# Shaping a minibinder against a Lon protease domain

We start with an 82-residue minibinder that lays a short strand alongside a strand of its target and rests two helices on the neighboring surface. The target is the proteolytic domain of the mitochondrial Lon protease homolog from Phaeodactylum tricornutum.

Target: PLPHGIVMGLAYTSMGGSALYIETQSIRRGLDSEGKTRGGGTLKVTGQLGDVMKESTQIASTVARARLSDIKPESNFFDINDIHMHVPEGATPKDGPSAGVTMVTSMLSLALDRPIRNDLAMTGEVSLTGKVLAVGGIKEKIMGARRAGIKCVILPAANKRDYDEIPDYLKEDLEVHYADTFDKVYEVAFSS

Starting binder: HDDEEEIPMNFRADDRLADAVIERYRARGEQRERDGADPALVAEARDDERQVRRLKEKFRRYFARMRALTGDDDDDDGAADR

Here is the predicted structure of the unmutated complex.
């Protein structure tokens, strides 16, 4: 089983497709003069961060907090913790927004104290309203997933045509879930 | 290039992001309408705008609720300018 906050994303770069972990950890904020944990948690993001990835990270943070308020409305996890997220260098230059669903899932895994299902990777851009948007490089991403031994992938629903065009031998023994909203990503990732 | 970015997870940051995105969707809807796009695409932009406005209200309520539960943790308002 994966540690909490660890989620595998699919990326492609000039070197091809790859499966890379996005990693988050939380650190409880310090106490105020009355012994209460201070509010105002922040998200520190490290790694390869272009301007597009910075906006994507901001959107993912907001979406994760919105989703948590639906799932566990009593939680103040994101108020009382600082979060450190590392986005691997291989995840960025051509495909930065496609880590959106991965970042949201990583933050929720921490907040819910639940790992995601094993052998799962995902890709998808997430909008502020929770829509999962099409991304590029589907063939390269599937090849990267196979090299990493991944048996299950979540792809944007809008990319179904791209997946269908991939030769059948590259799709053998691979479970695919199509998501048009983050709710579908959540259902698959946190099943069990 | 290893960069660092700190993103506040607070109401003001969420509010600013939501306002920017609302305007983006509003402008998109108006542009699609001027361009004579498929009415479904105009409606999509209008619906996206409406959904972000709902999200903005959700965050307002969430943060008000959190302040009530945690008391006066907003003492950290940074009154250094005074």
């Amino acid at each position: 089983p994966l540690p909490h906050g660890i989620v595998m994303g699919l990326a492609y770069t000039s070197m091809g497709g790859s499966a890379l972990y996005i990693e988050t950890q939380s650190i409880r904020r310090g106490l105020d003069s009355e012994g209460k944990t201070r509010g105002g948690g922040t998200l520190k993001v490290t790694g390869q961060l272009g301007d597009v990835m910075k906006e994507s990270t901001q959107i993912a943070s907001t979406v994760a907090r919105a989703r948590l308020s639906d799932i566990k409305p009593e939680s103040n996890f994101f108020d009382i913790n600082d979060i450190h997220m590392h986005v691997p260098e291989g995840a960025t230059p051509k495909d930065g927004p496609s880590a959106g669903v991965t970042m949201v899932t990583s933050m929720l895994s921490l907040a819910l104290d639940r790992p995601i299902r094993n052998d799962l990777a995902m890709t998808g851009e997430v909008s502020l309203t929770g829509k999962v948007l099409a991304v590029g490089g589907i063939k390269e991403k599937i090849m990267g997933a196979r090299r990493a031994g991944i048996k299950c992938v979540i792809l944007p629903a809008a990319n179904k045509r791209d997946y269908d065009e991939i030769p059948d031998y590259l799709k053998e023994d691979l479970e695919v879930h199509y998501a048009d909203t983050f709710d579908k990503v959540y259902e698959v990732a946190f099943s069990s | 290039h290893d960069d660092e970015e700190e993103i506040p997870m607070n109401f003001r940051a969420d509010d600013r992001l939501a306002d920017a995105v609302i305007e983006r969707y509003r402008a998109r809807g108006e542009q699609r309408e001027r361009d004579g796009a498929d009415p479904a695409l105009v409606a999509e932009a209008r619906d996206d705008e409406r959904q972000v406005r709902r999200l903005k209200e959700k965050f307002r309520r969430y943060f008000a609720r959190m302040r009530a539960l945690t008391g006066d943790d907003d003492d950290d308002d940074g009154a250094a300018d005074r």

The binder's backbone hydrogen-bonds to target G41, L43, V45 and G47. Its first helix meets target Q58, I59 and L128, and its second stretches from target K131 to N76. All the structures are computed, so read every effect on binding as a prediction.

Each mutant edits the binder and is compared with the parent sequence, our best design at that point.

## 1. The front of the chain and the second helix

The predicted interface for H1->Q + M9->E + E44->Y + R65->M is far worse than that of the parent sequence. The mutant has no reliable placement. Of these binder residues, only M9 has extensive contacts, nestling among target L43, F78 and I83. Burying a charge there is probably costly, though four simultaneous edits prevent a firm verdict.

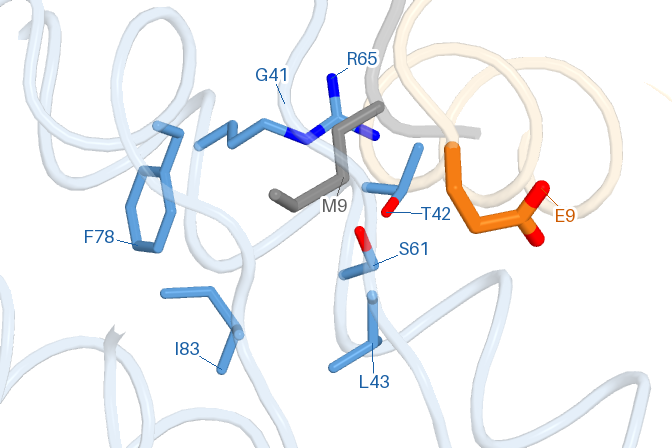
M9->E laid onto the parent's pose near target L43, F78 and I83, with the old side chain gray, the new one orange and target residues blue. Only one of the repeated predictions is pictured each time, with dashes for its possible hydrogen bonds; some don't hold up in repeat predictions, and the text doesn't count them.

## 2. Position 66

M66->R versus the parent sequence: the predicted advantage goes to the mutant. The methionine, on the second helix, rests against target N76; the arginine instead forms a salt bridge with target D79. That charge pairing plausibly explains the gain, and we carry R66 forward.

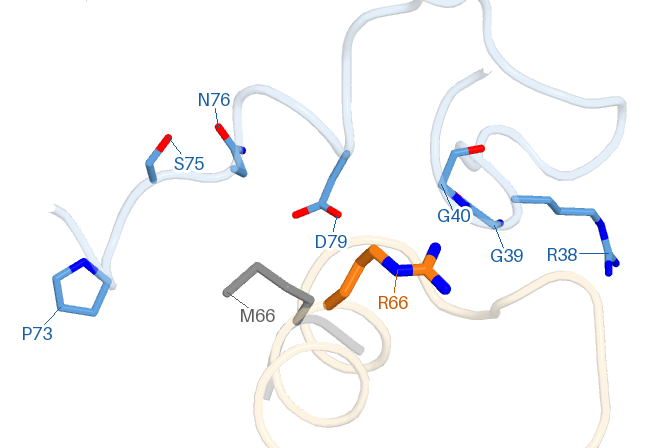
M66->R beside target N76 and D79.

## 3. Position 9 and the second helix

With M9->A + Q51->H + L55->F + R65->V, predicted binding suffers badly. No dependable pose emerges. Alanine is too short to fill the space methionine occupies, which may be the problem. But the other edits also alter side chains that touch target T129, L128 and P73.

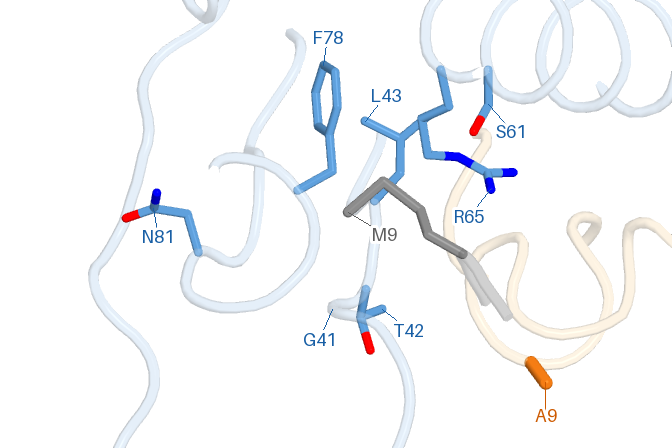
M9->A laid onto the parent's pose near target L43, R65 and F78.

## 4. Both helices

The computed effect of D14->Y + E44->A + K58->W on binding is strongly negative. Binder Y14 still reaches target T62 and R65, and W58 lies against target A66 and S69, but the salt bridges to target R65 and D70 disappear. Binder M9 also loses contacts, so the bulky rings may be shifting the fit.

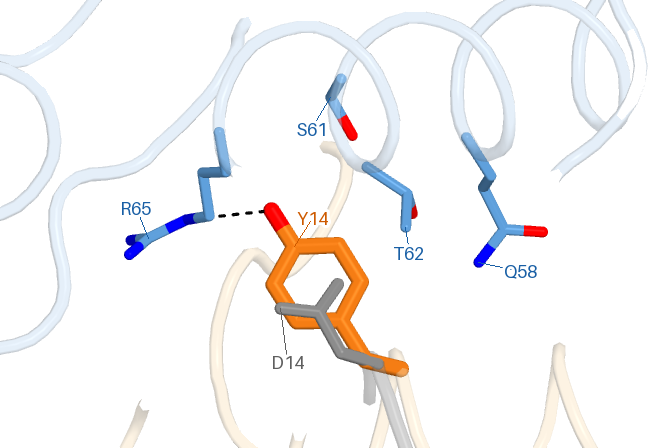
D14->Y beside target T62 and R65.

## 5. Positions 2, 52 and 62

The modelled grip of the D2->A + V52->Q + Y62->D mutant loosens sharply. Its position on the target is uncertain. In the parent, binder D2 and V52 only graze the surface, while Y62 hydrogen-bonds to target D79. An aspartate there could repel that acid.

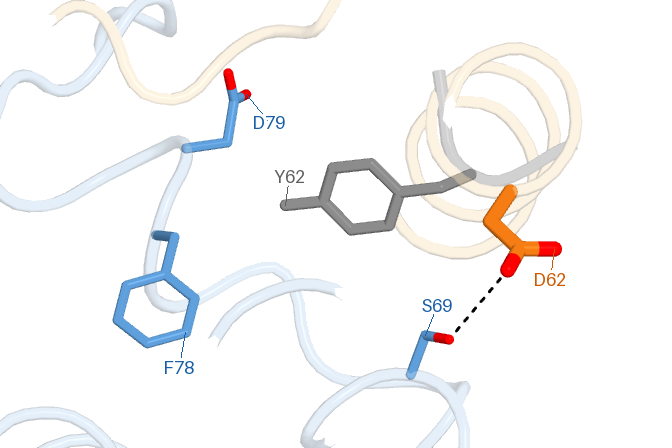
Y62->D near target S69, F78 and D79.

## 6. Along the strand

For D3->Q + E4->Q + E5->S + P8->A, the predicted interface is much poorer than the parent's. We get no trustworthy pose. Binder E4 and E5 pair with target K44 and K54, and their replacements are uncharged. Serine also offers little packing surface, though we cannot separate these effects.

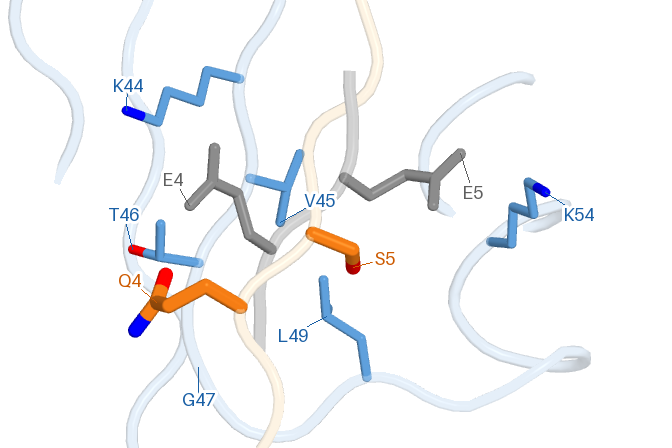
E5->S and E4->Q laid onto the parent's pose near target K44, T46 and K54.

## 7. Position 44

E44->R against the parent sequence: the prediction favors the parent by a wide margin. This one edit leaves the binder without a convincing pose. Its E44, on the second helix, only brushes target K131. Arginine might repel that lysine, but so faint a contact hardly explains so large a loss.

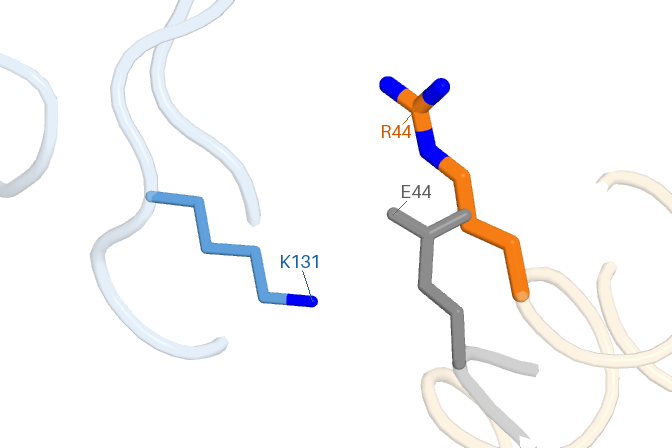
E44->R near target K131.

## 8. Position 17

With L17->K, binding is expected to suffer heavily. The model cannot place this mutant with confidence. The leucine, on the first helix, sits against target Q58, I59 and L128. Lysine brings a charge to that largely greasy patch, where it would probably be poorly solvated.

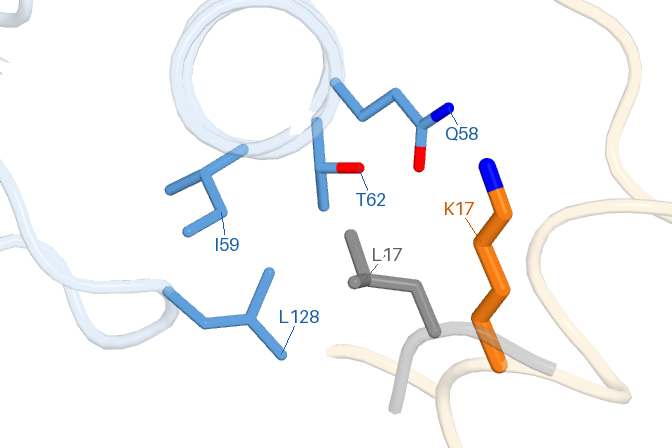
L17->K near target Q58, I59 and L128.

## 9. The strand and both helices

The predicted effect of E4->L + D14->G + A18->K + R66->Q is heavily negative. Binder L4 keeps target T46 but loses K44, G14 makes no lasting contact, and K18 only skims the surface. Binder Q66 still touches target D79 without a salt bridge. Lost charge pairs may contribute, and glycine could weaken the first helix.

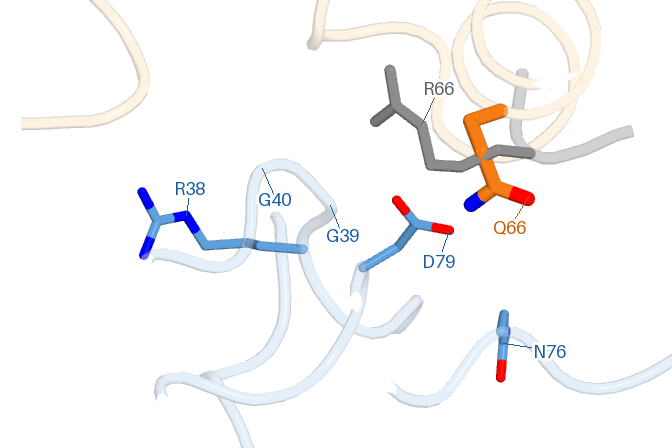
R66->Q beside target N76 and D79.

## 10. Positions 5, 7, 21 and 72

With E5->I + I7->V + V21->I + D72->I, the predicted grip tightens. Binder I5 gives up the salt bridge to target K54 but packs against L49, M53 and K54, while V7 preserves the strand pairing. Binder I21 adds target I59 to its contact with L128. In the tail, I72 exchanges a salt bridge with target R38 for contact with T37 and D79.

Broader nonpolar packing seems to outweigh the lost charge pairs. The credit belongs to the group, and all four edits go forward.

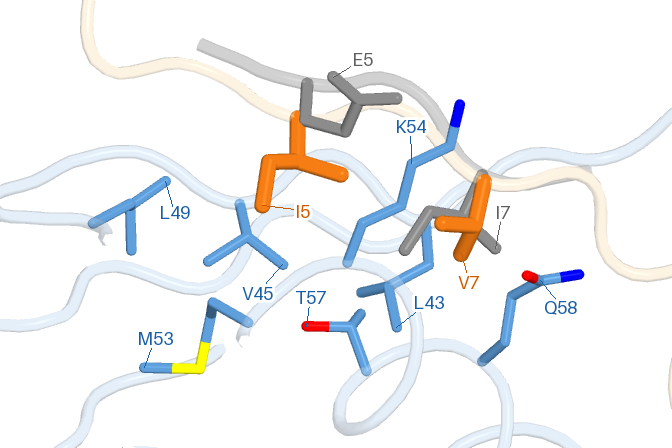
I7->V and E5->I beside target L43, V45, L49 and K54.

## 11. Positions 14, 51 and 74

The modelled interface for D14->V + Q51->L + D74->F is better than the parent's. In the tail, binder F74 settles against target G40 and D79, where aspartate made only glancing contact. Binder M9 gains target S61, and N10 gains target G40.

Yet binder V14 and L51 hardly touch the target, and the salt bridge from position 14 to target R65 is gone, so that bridge appears dispensable here. The new tail packing may be what helps. We keep all three edits.

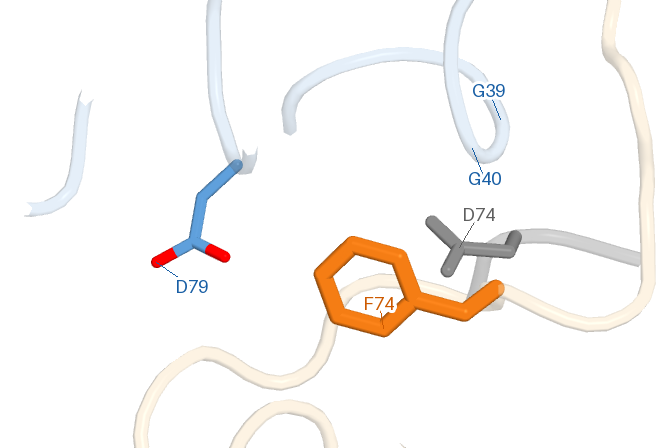
D74->F beside target G39, G40 and D79.

## 12. The strand and first helix

Compare E6->K + L17->T + R24->Y with the parent sequence, and the predicted advantage lies overwhelmingly with the parent. The pose is unresolved. Binder R24 can no longer supply its charge to target E55, and threonine is smaller and more polar than L17. As with lysine earlier, the patch around target I59 may miss its leucine.

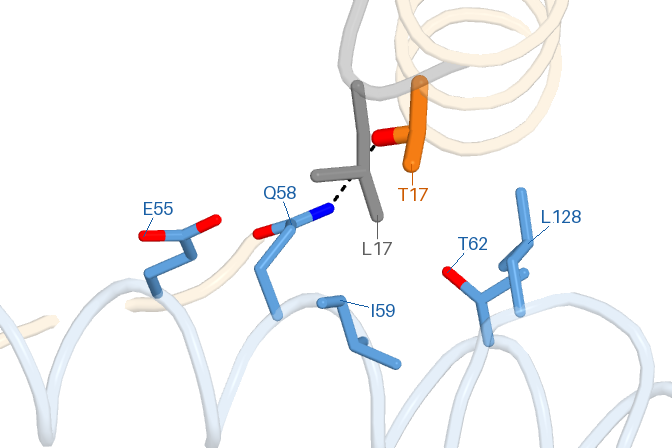
L17->T near target Q58, I59 and L128.

## 13. Positions 4, 10, 73 and 76

With E4->W + N10->T + D73->L + D76->L, computed binding suffers greatly. Binder W4 covers target K44 and T46 but cannot form a salt bridge. Binder T10 retreats from target G40, position 76 loses its backbone hydrogen bond to that glycine, and neither new leucine finds a steady partner. Added hydrophobicity apparently needs a matching surface.

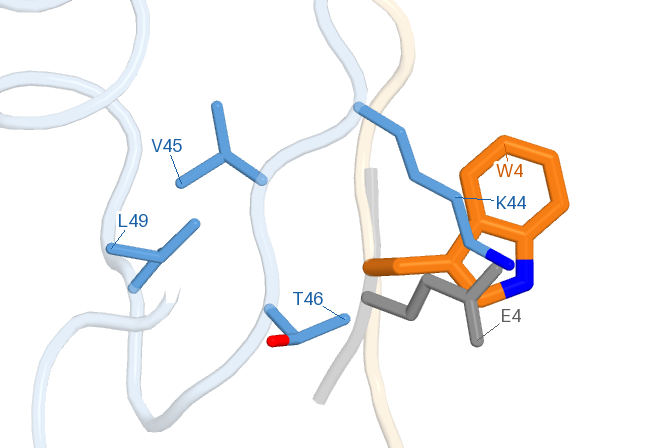
E4->W beside target K44 and T46.

## 14. Position 78

The predicted effect of G78->D is essentially neutral. This tail glycine only skims target R38 and G39, and the aspartate makes no persistent contact. With little to gain or lose here, the parent sequence stands.

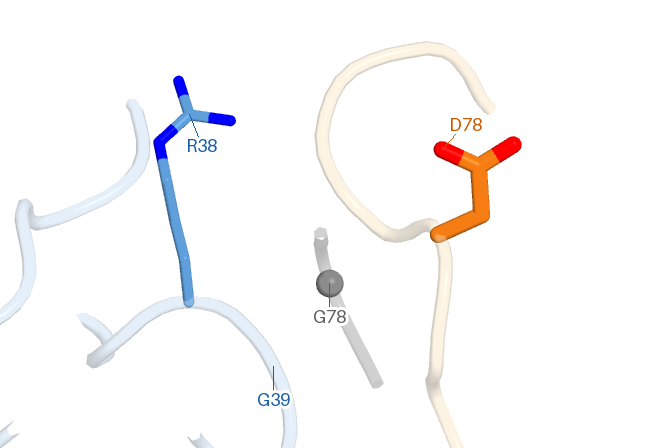
G78->D near target R38 and G39.

## 15. Positions 9, 21 and 77

The expected grip of the M9->R + I21->Y + D77->T mutant loosens drastically. Binder R9 hydrogen-bonds to the target backbone, but loses target F78 and I83 and brings a positive charge close to target R65. Binder Y21 adds a hydrogen bond to target E55, while T77 stays peripheral. The new bonds probably cannot compensate for the lost methionine packing.

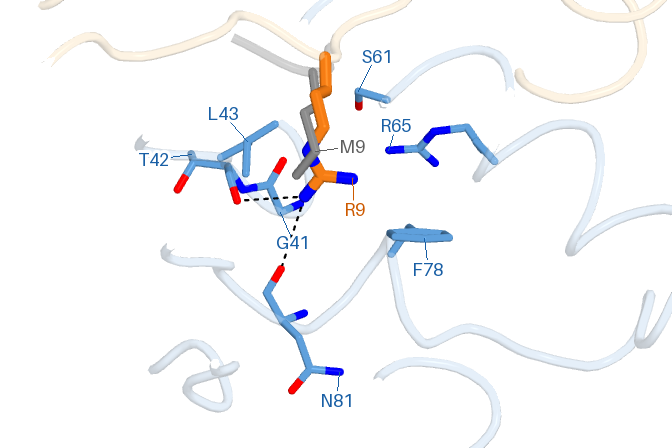
M9->R near target L43, R65 and F78.

## 16. Positions 6, 62 and 66

The interface for E6->V + Y62->H + R66->M is predicted to fall far below the parent's. Binder V6 remains marginal, and H62 trades packing against target R65 and S69 for a hydrogen bond to D79. Binder M66 loses the salt bridge to target D79. This fits the earlier gain from arginine, although contacts also shift elsewhere.

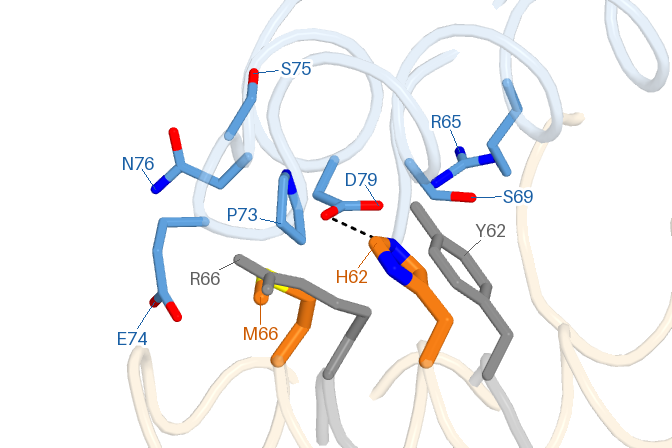
R66->M and Y62->H near target R65, S69 and D79.

## 17. The second helix and tail

D48->Y + L55->S + R66->H + D73->N versus the parent sequence: a large predicted advantage to the parent. The second helix loses its salt bridges to target K131 and D79 and its packing against L128. Binder H66 hydrogen-bonds to the backbone of target P73 instead, and N73 has no stable partner. Any of these losses could matter.

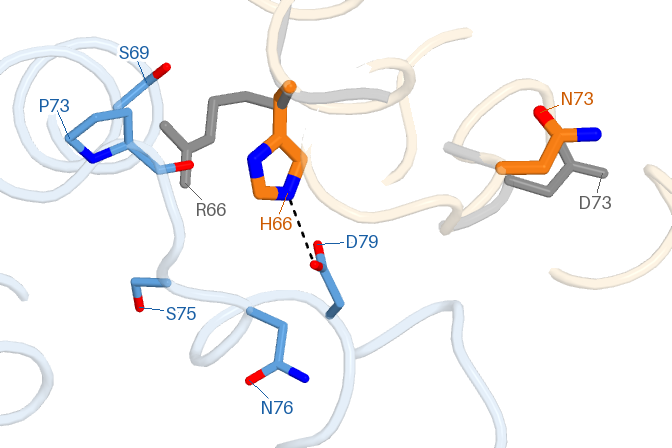
R66->H and D73->N, with the old binder laid onto the new pose, near target P73 and D79.

## 18. Positions 3, 5 and 73

With D3->E + I5->K + D73->P, predicted binding suffers. Binder E3 and K5 keep their backbone hydrogen bonds, but E3 loses target L49 and K5 loses its packing against target V45 and K54. Binder P73 makes no lasting contact, and M9 slips from target G41. Lysine probably suits this spot poorly, with target K54 so close.

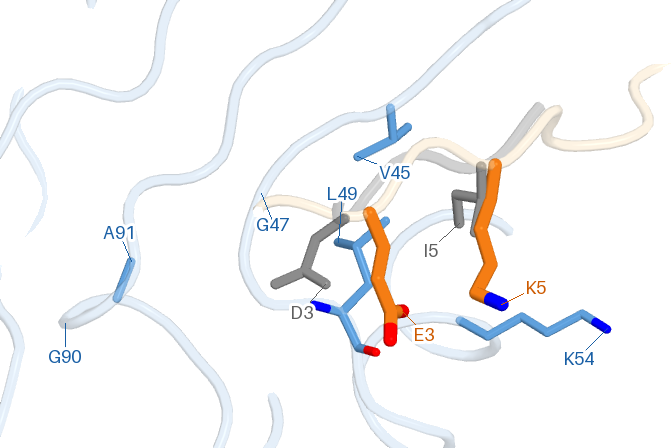
I5->K and D3->E near target V45, L49 and K54.

## What the target wants

Our best design is mutant 11, combining E5->I + I7->V + D14->V + V21->I + Q51->L + M66->R + D72->I + D74->F. Its interface is confidently modelled, and it is predicted to bind far better than the starting design.

Final binder: HDDEIEVPMNFRAVDRLADAIIERYRARGEQRERDGADPALVAEARDDERLVRRLKEKFRRYFARRRALTGIDFDDDGAADR

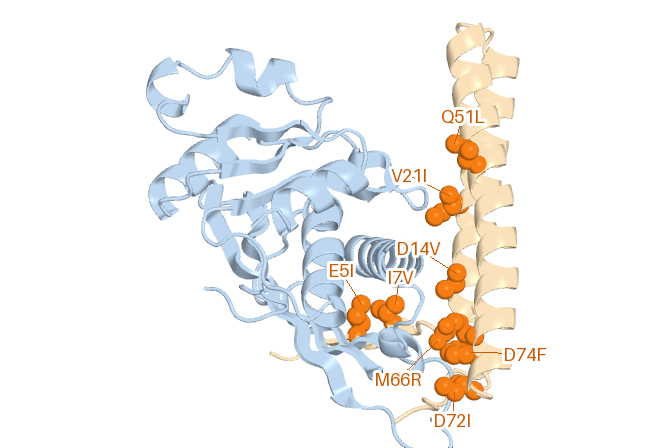
The final complex, with the target pale blue, the binder pale orange and side chains that differ from the start as orange spheres.

The predictions favor a binder strand paired with target L43 and V45, carrying small branched hydrophobic residues at binder positions 5 and 7. Just beyond it, they favor methionine at 9, among target L43, F78 and I83. Binder L17, I21 and L55 cover the patch formed by target I59 and L128, and aromatic residues at 59, 62 and 63 line the target helix. In the tail, I72 and F74 add packing near target D79.

Around that core, the best-supported charge is binder R66, facing target D79. The favored design also pairs binder E4, R24 and D48 with target K44, E55 and K131, although these were never tested alone.

The predictions argue against lysine at binder position 17 and arginine at 44, each tested singly. More tentatively, from combined edits, they discourage shrinking or charging position 9, lysine at 5, an acid at 62, and greasy side chains with nothing to rest against.